The starting design is a nanobody (VHH) directed at an acylphosphatase from Pseudomonadota.

Starting design: QLQLVESGGGLVQAGGSMRLSCAASRNPRNPAYGWHRQAPGKQRELVAKIRDGEIYYADSVKGRFTISRDNTKNTVYLQMNSLKVEDTAVYYCAAEIIRESTDYWGQGTQVTVSS

Target: MSRVTLHLVIHGRVQGVFFRESMRQQAVQLNIHGWTQNRDDGTVEAVIQGSAESVSKLLEWAQHGPPLAKVTRIDQDAASGDWLTFEIRPSSA

A model of the two together, with the target as the first chain:
């Protein structure tokens, strides 16, 4: 029923480890919508939208990330919008 | 622009072997390469990846598949042994380059394992 939308910035060794594709797969399994992208500063940025339970599960996964990732910090804030899929975006340039 | 072209797929009997190749159009800086696969009606899944000599395999293929890279030919390989019907899928080569905006994906190559 209640829907949560969060904006994330994920720090660490998080690019070049297929973090975005791995997150997309987690999001599909959890019925989470939104997007993810690599930032020029080396971080992974995302918006994740879904049930409170699903968003919490995806955040827990993101603390570790995919194999070979080393997540050091996740900055999160409330966000808004409506998303029908979960997509990998090109970097904002 | 990086282009990835897969080859080596086809039909193989269960228990058999097959080697997939992925040719990259250039030698990018600090690449991570991966093989993913998608079976009909299923979500695409990571099979193997390689970055700076570090290698990961999905549990379903560990011990049977080997990823390798030939830097002199800009080519990534997936050696698939002891193939099972469950390995039937379209196999995609992918690359992620640190601080580049786009992941790169090949068009895919079909692998069909018959019993």
């Amino acid at each position: 029923m209640s829907r949560v939308t969060l904006h994330l910035v994920i720090h660490g060794r998080v690019q070049g480890v297929f973090f975005r594709e791995s997150m997309r797969q987690q999001a599909v399994q959890l019925n989470i919508h939104g997007w993810t992208q690599n930032r020029d500063d080396g971080t992974v940025e995302a918006v994740i939208q879904g049930s409170a339970e699903s968003v919490s599960k995806l955040l827990e996964w993101a603390q570790h990330g995919p194999p070979l990732a080393k997540v050091t910090r996740i900055d999160q804030d409330a966000a808004s919008g409506d998303w029908l899929t979960f997509e990998i975006r090109p970097s904002s340039a | 622009q990086l282009q990835l072209v897969e080859s080596g797929g086809g039909l193989v009997q269960a228990g058999g072997s097959m080697r997939l190749s992925c040719a990259a159009s250039r030698n990018p800086r600090n690449p991570a390469y991966g093989w993913h696969r998608q079976a009909p009606g299923k979500q695409r899944e990571l099979v193997a990846k390689i970055r700076d000599g570090e290698i990961y395999y999905a549990d379903s293929v560990k011990g049977r598949f080997t990823i390798s890279r030939d830097n002199t030919k800009n080519t990534v390989y997936l050696q698939m042994n002891s193939l099972k019907v469950e390995d039937t899928a379209v196999y995609y080569c992918a690359a992620e380059i640190i601080r580049e905006s786009t992941d790169y994906w090949g068009q895919g190559t079909q692998v069909t394992v018959s019993s």

Every structure and binding effect described here is computed, not measured. Residues are numbered sequentially along each chain, not by an antibody scheme.

The binder's CDRs gather around the target loop from R13 to F18. CDR2 also reaches target P67 and L68, CDR3 extends to target R20, P90 and S91, and the framework meets the helix carrying target E21 and Q25. Each mutant is made from, and compared with, the best design so far, called the working design.

## Mutant 1

The mutations are E to L at position 96 and S to T at position 101, in CDR3. E96 hydrogen-bonds to target G16, F18 and N38 and forms a salt bridge with target R20. S101 contacts target R20, P90 and S91.

The mutant is predicted to be affinity-lowering. Its pose is uncertain, but leucine cannot make glutamate's polar contacts, a plausible cost.

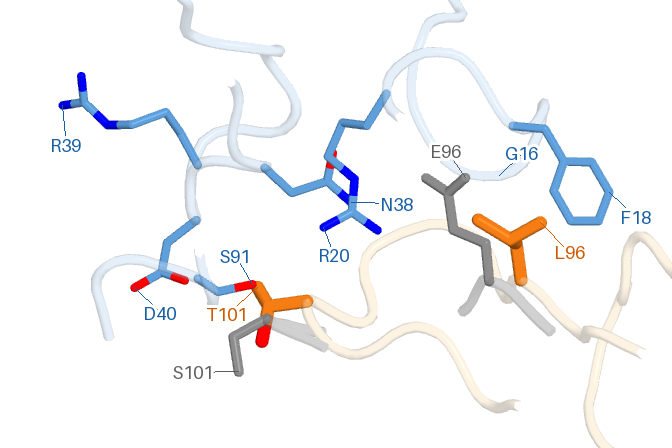
E to L at 96 and S to T at 101 (old side chains gray, new orange), with target G16, F18, R20 and S91 (blue). Only one of the repeated predictions is pictured each time, with dashes for its possible hydrogen bonds; some don't hold up in repeat predictions, and the text doesn't count them.

## Mutant 2

Next come I to T at position 55, a CDR2 residue without stable target contact, and S to N at position 101, beside target P90.

Predicted affinity stands about level with that of the working design, which is retained. No reliable pose shows how the pair is accommodated.

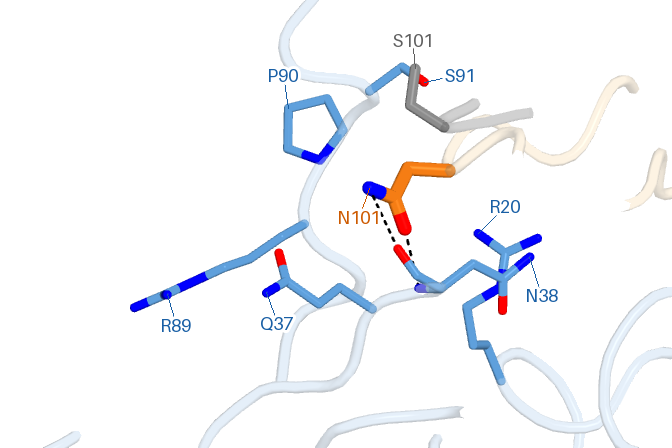
S to N at 101, with target R20, P90 and S91.

## Mutant 3

R to G at position 51 accompanies S to N at position 101. In CDR2, R51 lies against target R13, G16 and V17, despite sharing the first one's positive charge.

This binder is expected to engage the target less tightly than the working design. Its placement is unresolved. Since N101 is tolerated in mutant 2, suspicion falls on the lost arginine.

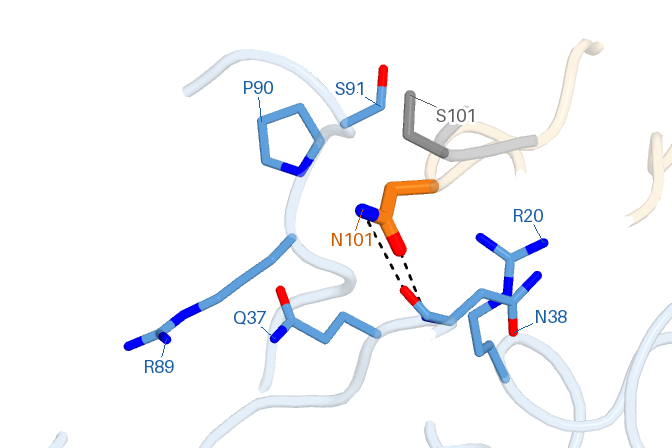
S to N at 101, near target R20, R89 and P90.

## Mutant 4

The mutation is A to W at position 32, where CDR1 rests on target G16.

Of the two, working design and mutant, the better predicted binder is the working design. No dependable pose emerges, but tryptophan may be too bulky so near the target backbone.

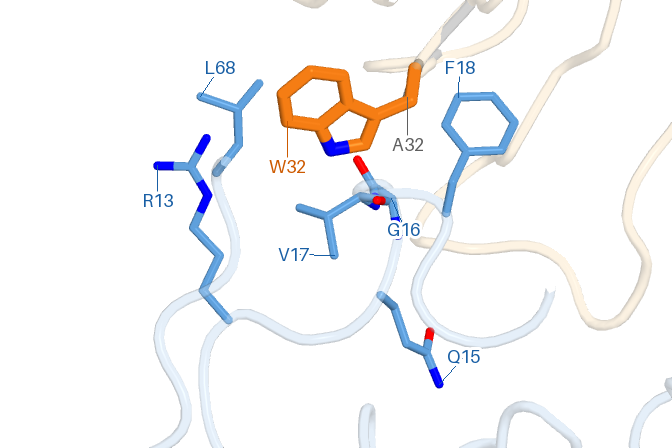
A to W at 32, overlaid on the working design's pose, with target G16, V17 and F18.

## Mutant 5

E to S at position 54 is paired with I to L at position 98. E54, in CDR2, forms a salt bridge with target R13 and touches target L68. I98, in CDR3, grazes target Q15 and G16.

The prediction classes this mutant as affinity-lowering. Losing the charge pair could explain it, though the geometry is unsettled and neither mutation is tested alone.

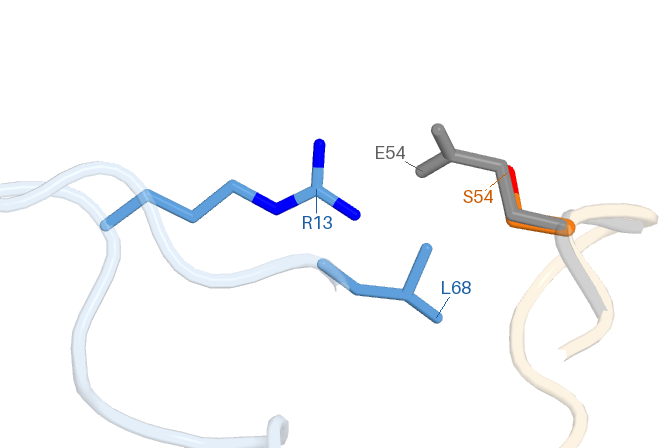
E to S at 54, overlaid on the working design's pose, with target R13 and L68.

## Mutant 6

This mutant combines A to Y at position 32, against target G16, with D to F at position 103, a CDR3 salt-bridge partner of target R20.

Computed affinity stands below that of the working design. Without a trustworthy pose, crowding and the missing charge are both candidate causes.

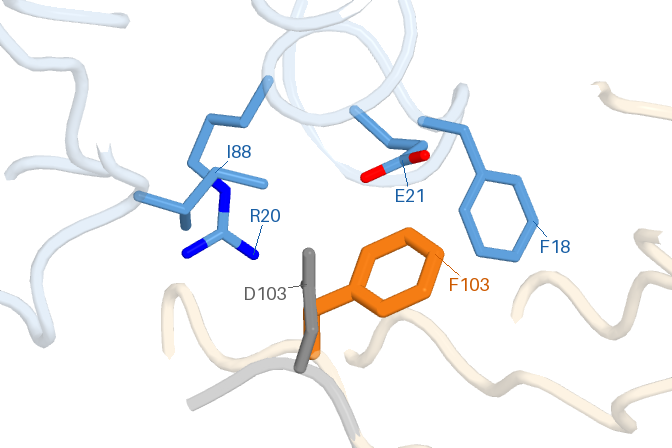
D to F at 103, overlaid on the working design's pose, with target F18, R20 and E21.

## Mutant 7

T to S at position 102 removes a methyl group from a CDR3 residue that brushes target R20 and P90.

This binder is modelled to engage about as tightly as the working design, so T102 stays. Serine still skims target R20, while binder R51 loses contact with target V17. The methyl apparently contributes little.

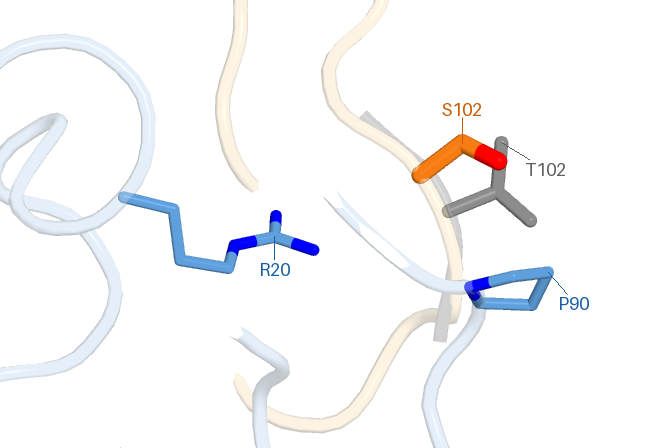
T to S at 102, with target R20 and P90.

## Mutant 8

CDR1 receives Y to M at position 33 and G to L at position 34. Both original residues only lightly contact target F18.

Between mutant and working design, the prediction favors the working design. The contacts offer no explanation, as the mutant cannot be reliably placed.

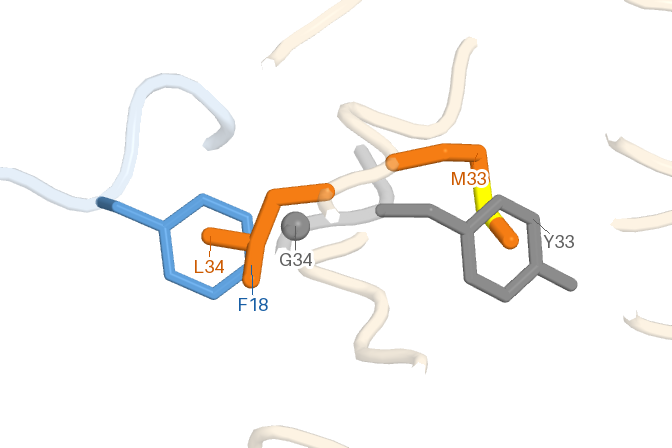
Y to M at 33 and G to L at 34, with target F18.

## Mutant 9

The mutations are I to T at position 98 and T to F at position 102. I98 sits loosely by target Q15 and G16, and T102 by target R20 and P90.

The pair is computed to be affinity-lowering. The pose is unclear, as is which mutation is responsible.

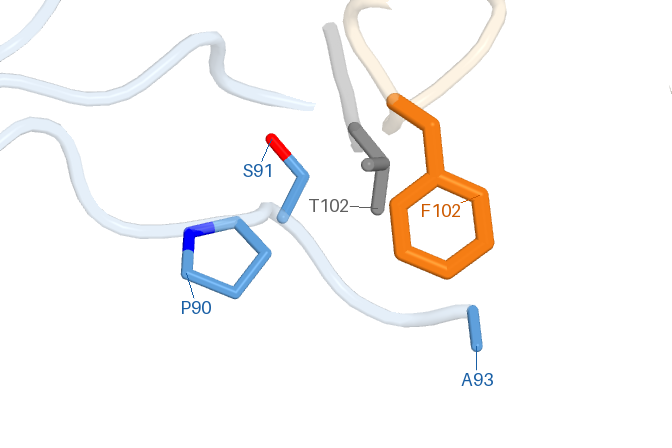
T to F at 102, with target P90, S91 and A93.

## Mutant 10

E to D at position 96 shortens the acid that bonds to target G16, F18, R20 and N38.

Predicted affinity stands above that of the working design, and D96 is carried forward. Aspartate keeps the salt bridge to target R20 and hydrogen-bonds to the backbone of target V17 and F18. The shorter, less flexible side chain may seat its charge better against this loop. That would outweigh the lost hydrogen bonds to target G16 and N38, and binder D103's shift from target R20 toward the like-charged target E21.

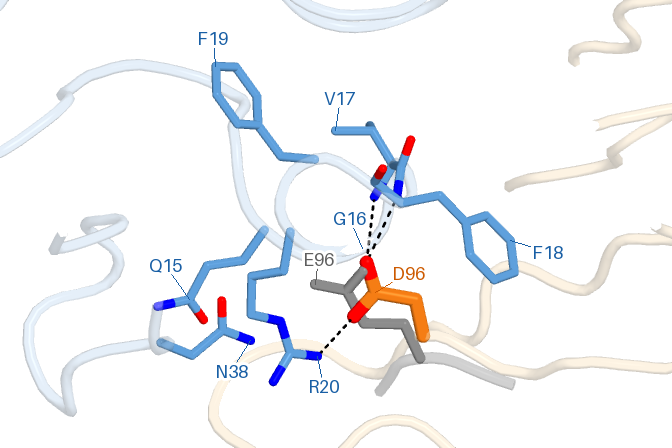
E to D at 96, with target G16, V17, F18 and R20.

## Mutant 11

I to V at position 98 joins T to Y at position 102. In the working design, I98 now leans on target Q15, while T102 hardly reaches target R20.

This binder is predicted to engage more tightly and becomes the working design. V98 keeps the contact with target Q15, Y102 lies against target P90, and binder R51 regains contact with target G16. Aromatic rings stack well on proline, which may help, but the gain belongs to the pair: mutant 9 also has a ring at 102 and fares worse.

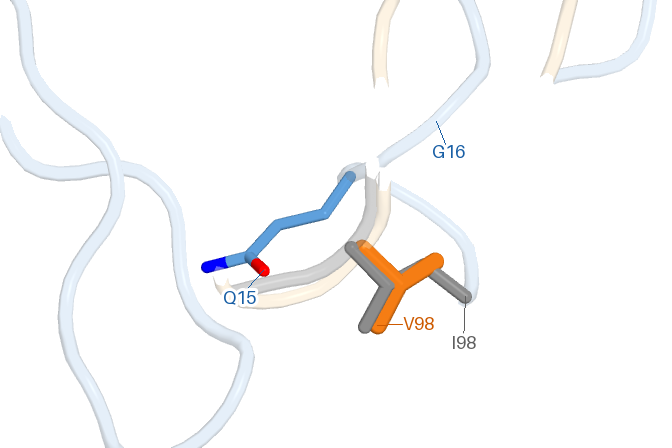
I to V at 98, with target Q15 and G16.

## Mutant 12

D to E at position 96 and Y to T at position 102 restore two starting residues. D96 holds target G16 through F18 and R20, and Y102 covers target P90.

Of the two designs, the better predicted binder is by far the working design. Although the mutant has no credible pose, the result suggests that V98 alone cannot sustain the earlier gains.

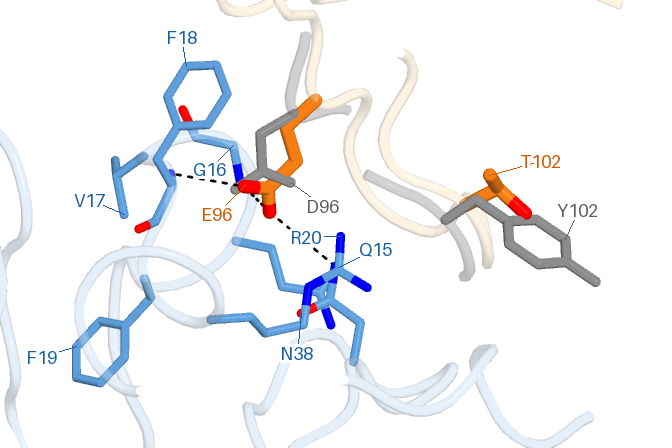
D to E at 96 and Y to T at 102, with target G16, F18 and R20.

## Mutant 13

The mutations are A to I at position 32 and K to I at position 49. A32 touches target G16 and F18. K49, in CDR2, hydrogen-bonds to the backbone of target V17 and P67 and lies along target F18 and L68.

The mutant is predicted to be affinity-lowering. I32 adds contact with target V17, while I49 keeps only nonpolar contacts with target F18 and L68. Binder R51 and S101 also lose contacts. Extra hydrophobic surface probably fails to repay the lost hydrogen bonds.

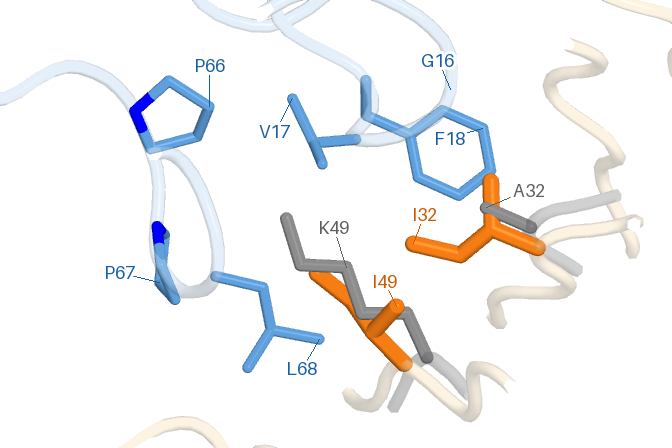
A to I at 32 and K to I at 49, with target V17, F18, P67 and L68.

## Mutant 14

R to Q at position 51 removes the positive charge beside target R13. R51 currently lies across target R13, G16 and V17 and hydrogen-bonds to the backbone of target Q15 and G16.

Modelled affinity stands below that of the working design. Glutamine hydrogen-bonds to target R13 and G16 but loses the packing, and binder A32, K49 and S101 each shed a contact. Arginine's reach seems worth the repulsion, consistent with mutant 3.

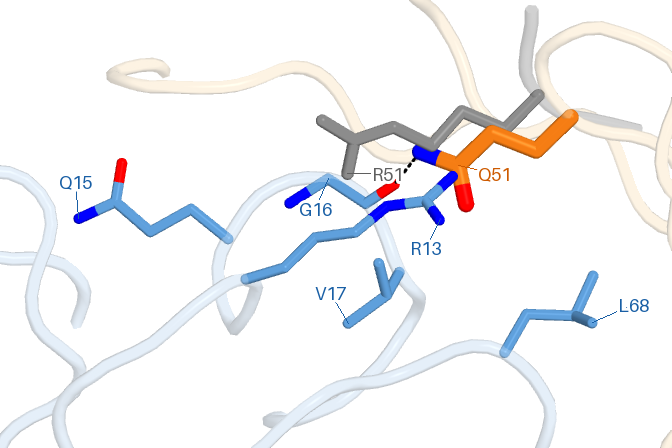
R to Q at 51, with target R13, Q15, G16 and V17.

## Mutant 15

G to L at position 34 comes with S to R at position 101. G34 just reaches target F18, and S101 contacts target R20, P90 and S91.

This binder is expected to engage far less tightly than the working design. No firm pose is available, but both mutations add bulk where room may be scarce.

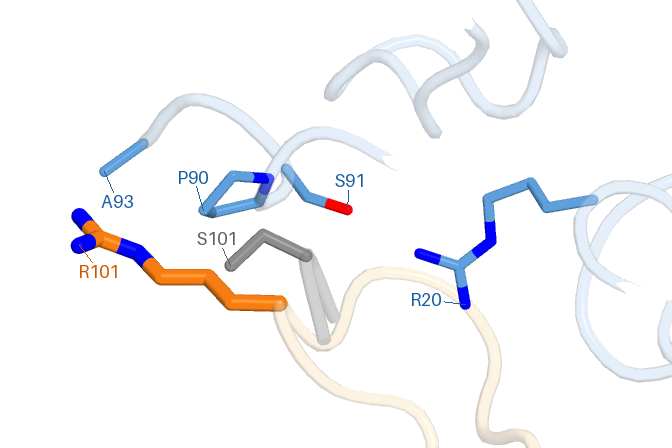
S to R at 101, with target R20, P90 and S91.

## Mutant 16

P to V at position 31 is combined with R to G at position 99. P31, in CDR1, has no lasting target contact. R99, in CDR3, hydrogen-bonds to target Q15 and D40 and touches target D41.

Of the two, the better predicted binder is the mutant, by a large margin, and it becomes the working design. V31 makes no steady contact, and G99 keeps only the backbone bond to target Q15. Nearby, binder E100 gains a backbone hydrogen bond to target R20, and Y102 spreads onto target I88 and R89, although binder A32, K49 and S101 each lose a contact. Glycine may let CDR3 settle closer, but replacing the rigid proline could also matter.

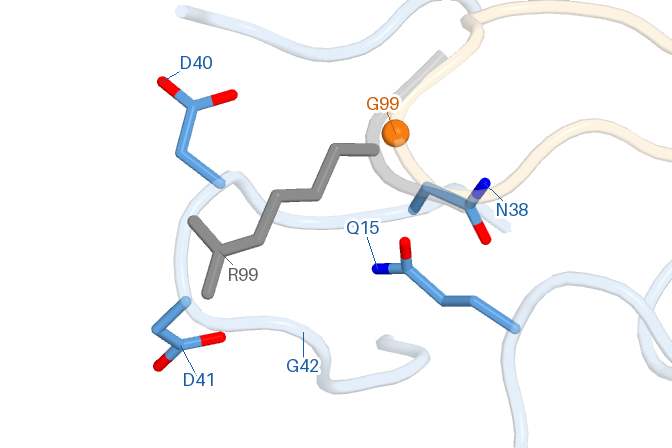
R to G at 99, with target Q15, D40 and D41.

## What the predictions favor

The best design carries V31, D96, V98, G99 and Y102. It is predicted to bind far better than the start, with a confidently modelled interface.

Final design: QLQLVESGGGLVQAGGSMRLSCAASRNPRNVAYGWHRQAPGKQRELVAKIRDGEIYYADSVKGRFTISRDNTKNTVYLQMNSLKVEDTAVYYCAADIVGESYDYWGQGTQVTVSS

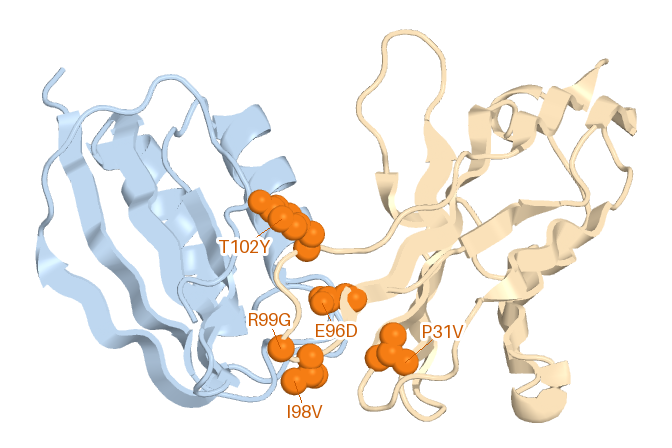
The final complex, with the target pale blue, the binder pale orange and the mutated side chains as orange spheres.

The predictions favor a short acid at binder position 96, facing the backbone of target G16 through F18 and the charge of target R20. In CDR2, they favor long, basic hydrogen-bond donors at 49 and 51, and probably an acid at 54 opposite target R13. In CDR3, on evidence from paired mutations, they favor valine at 98 against target Q15, glycine at 99 (tested with valine at 31), and tyrosine at 102 over target I88 through P90.

They argue against aromatic bulk at 32 and, less certainly, against large side chains at 34 and 101 or hydrophobic replacements for the charged residues at 49, 96 and 103.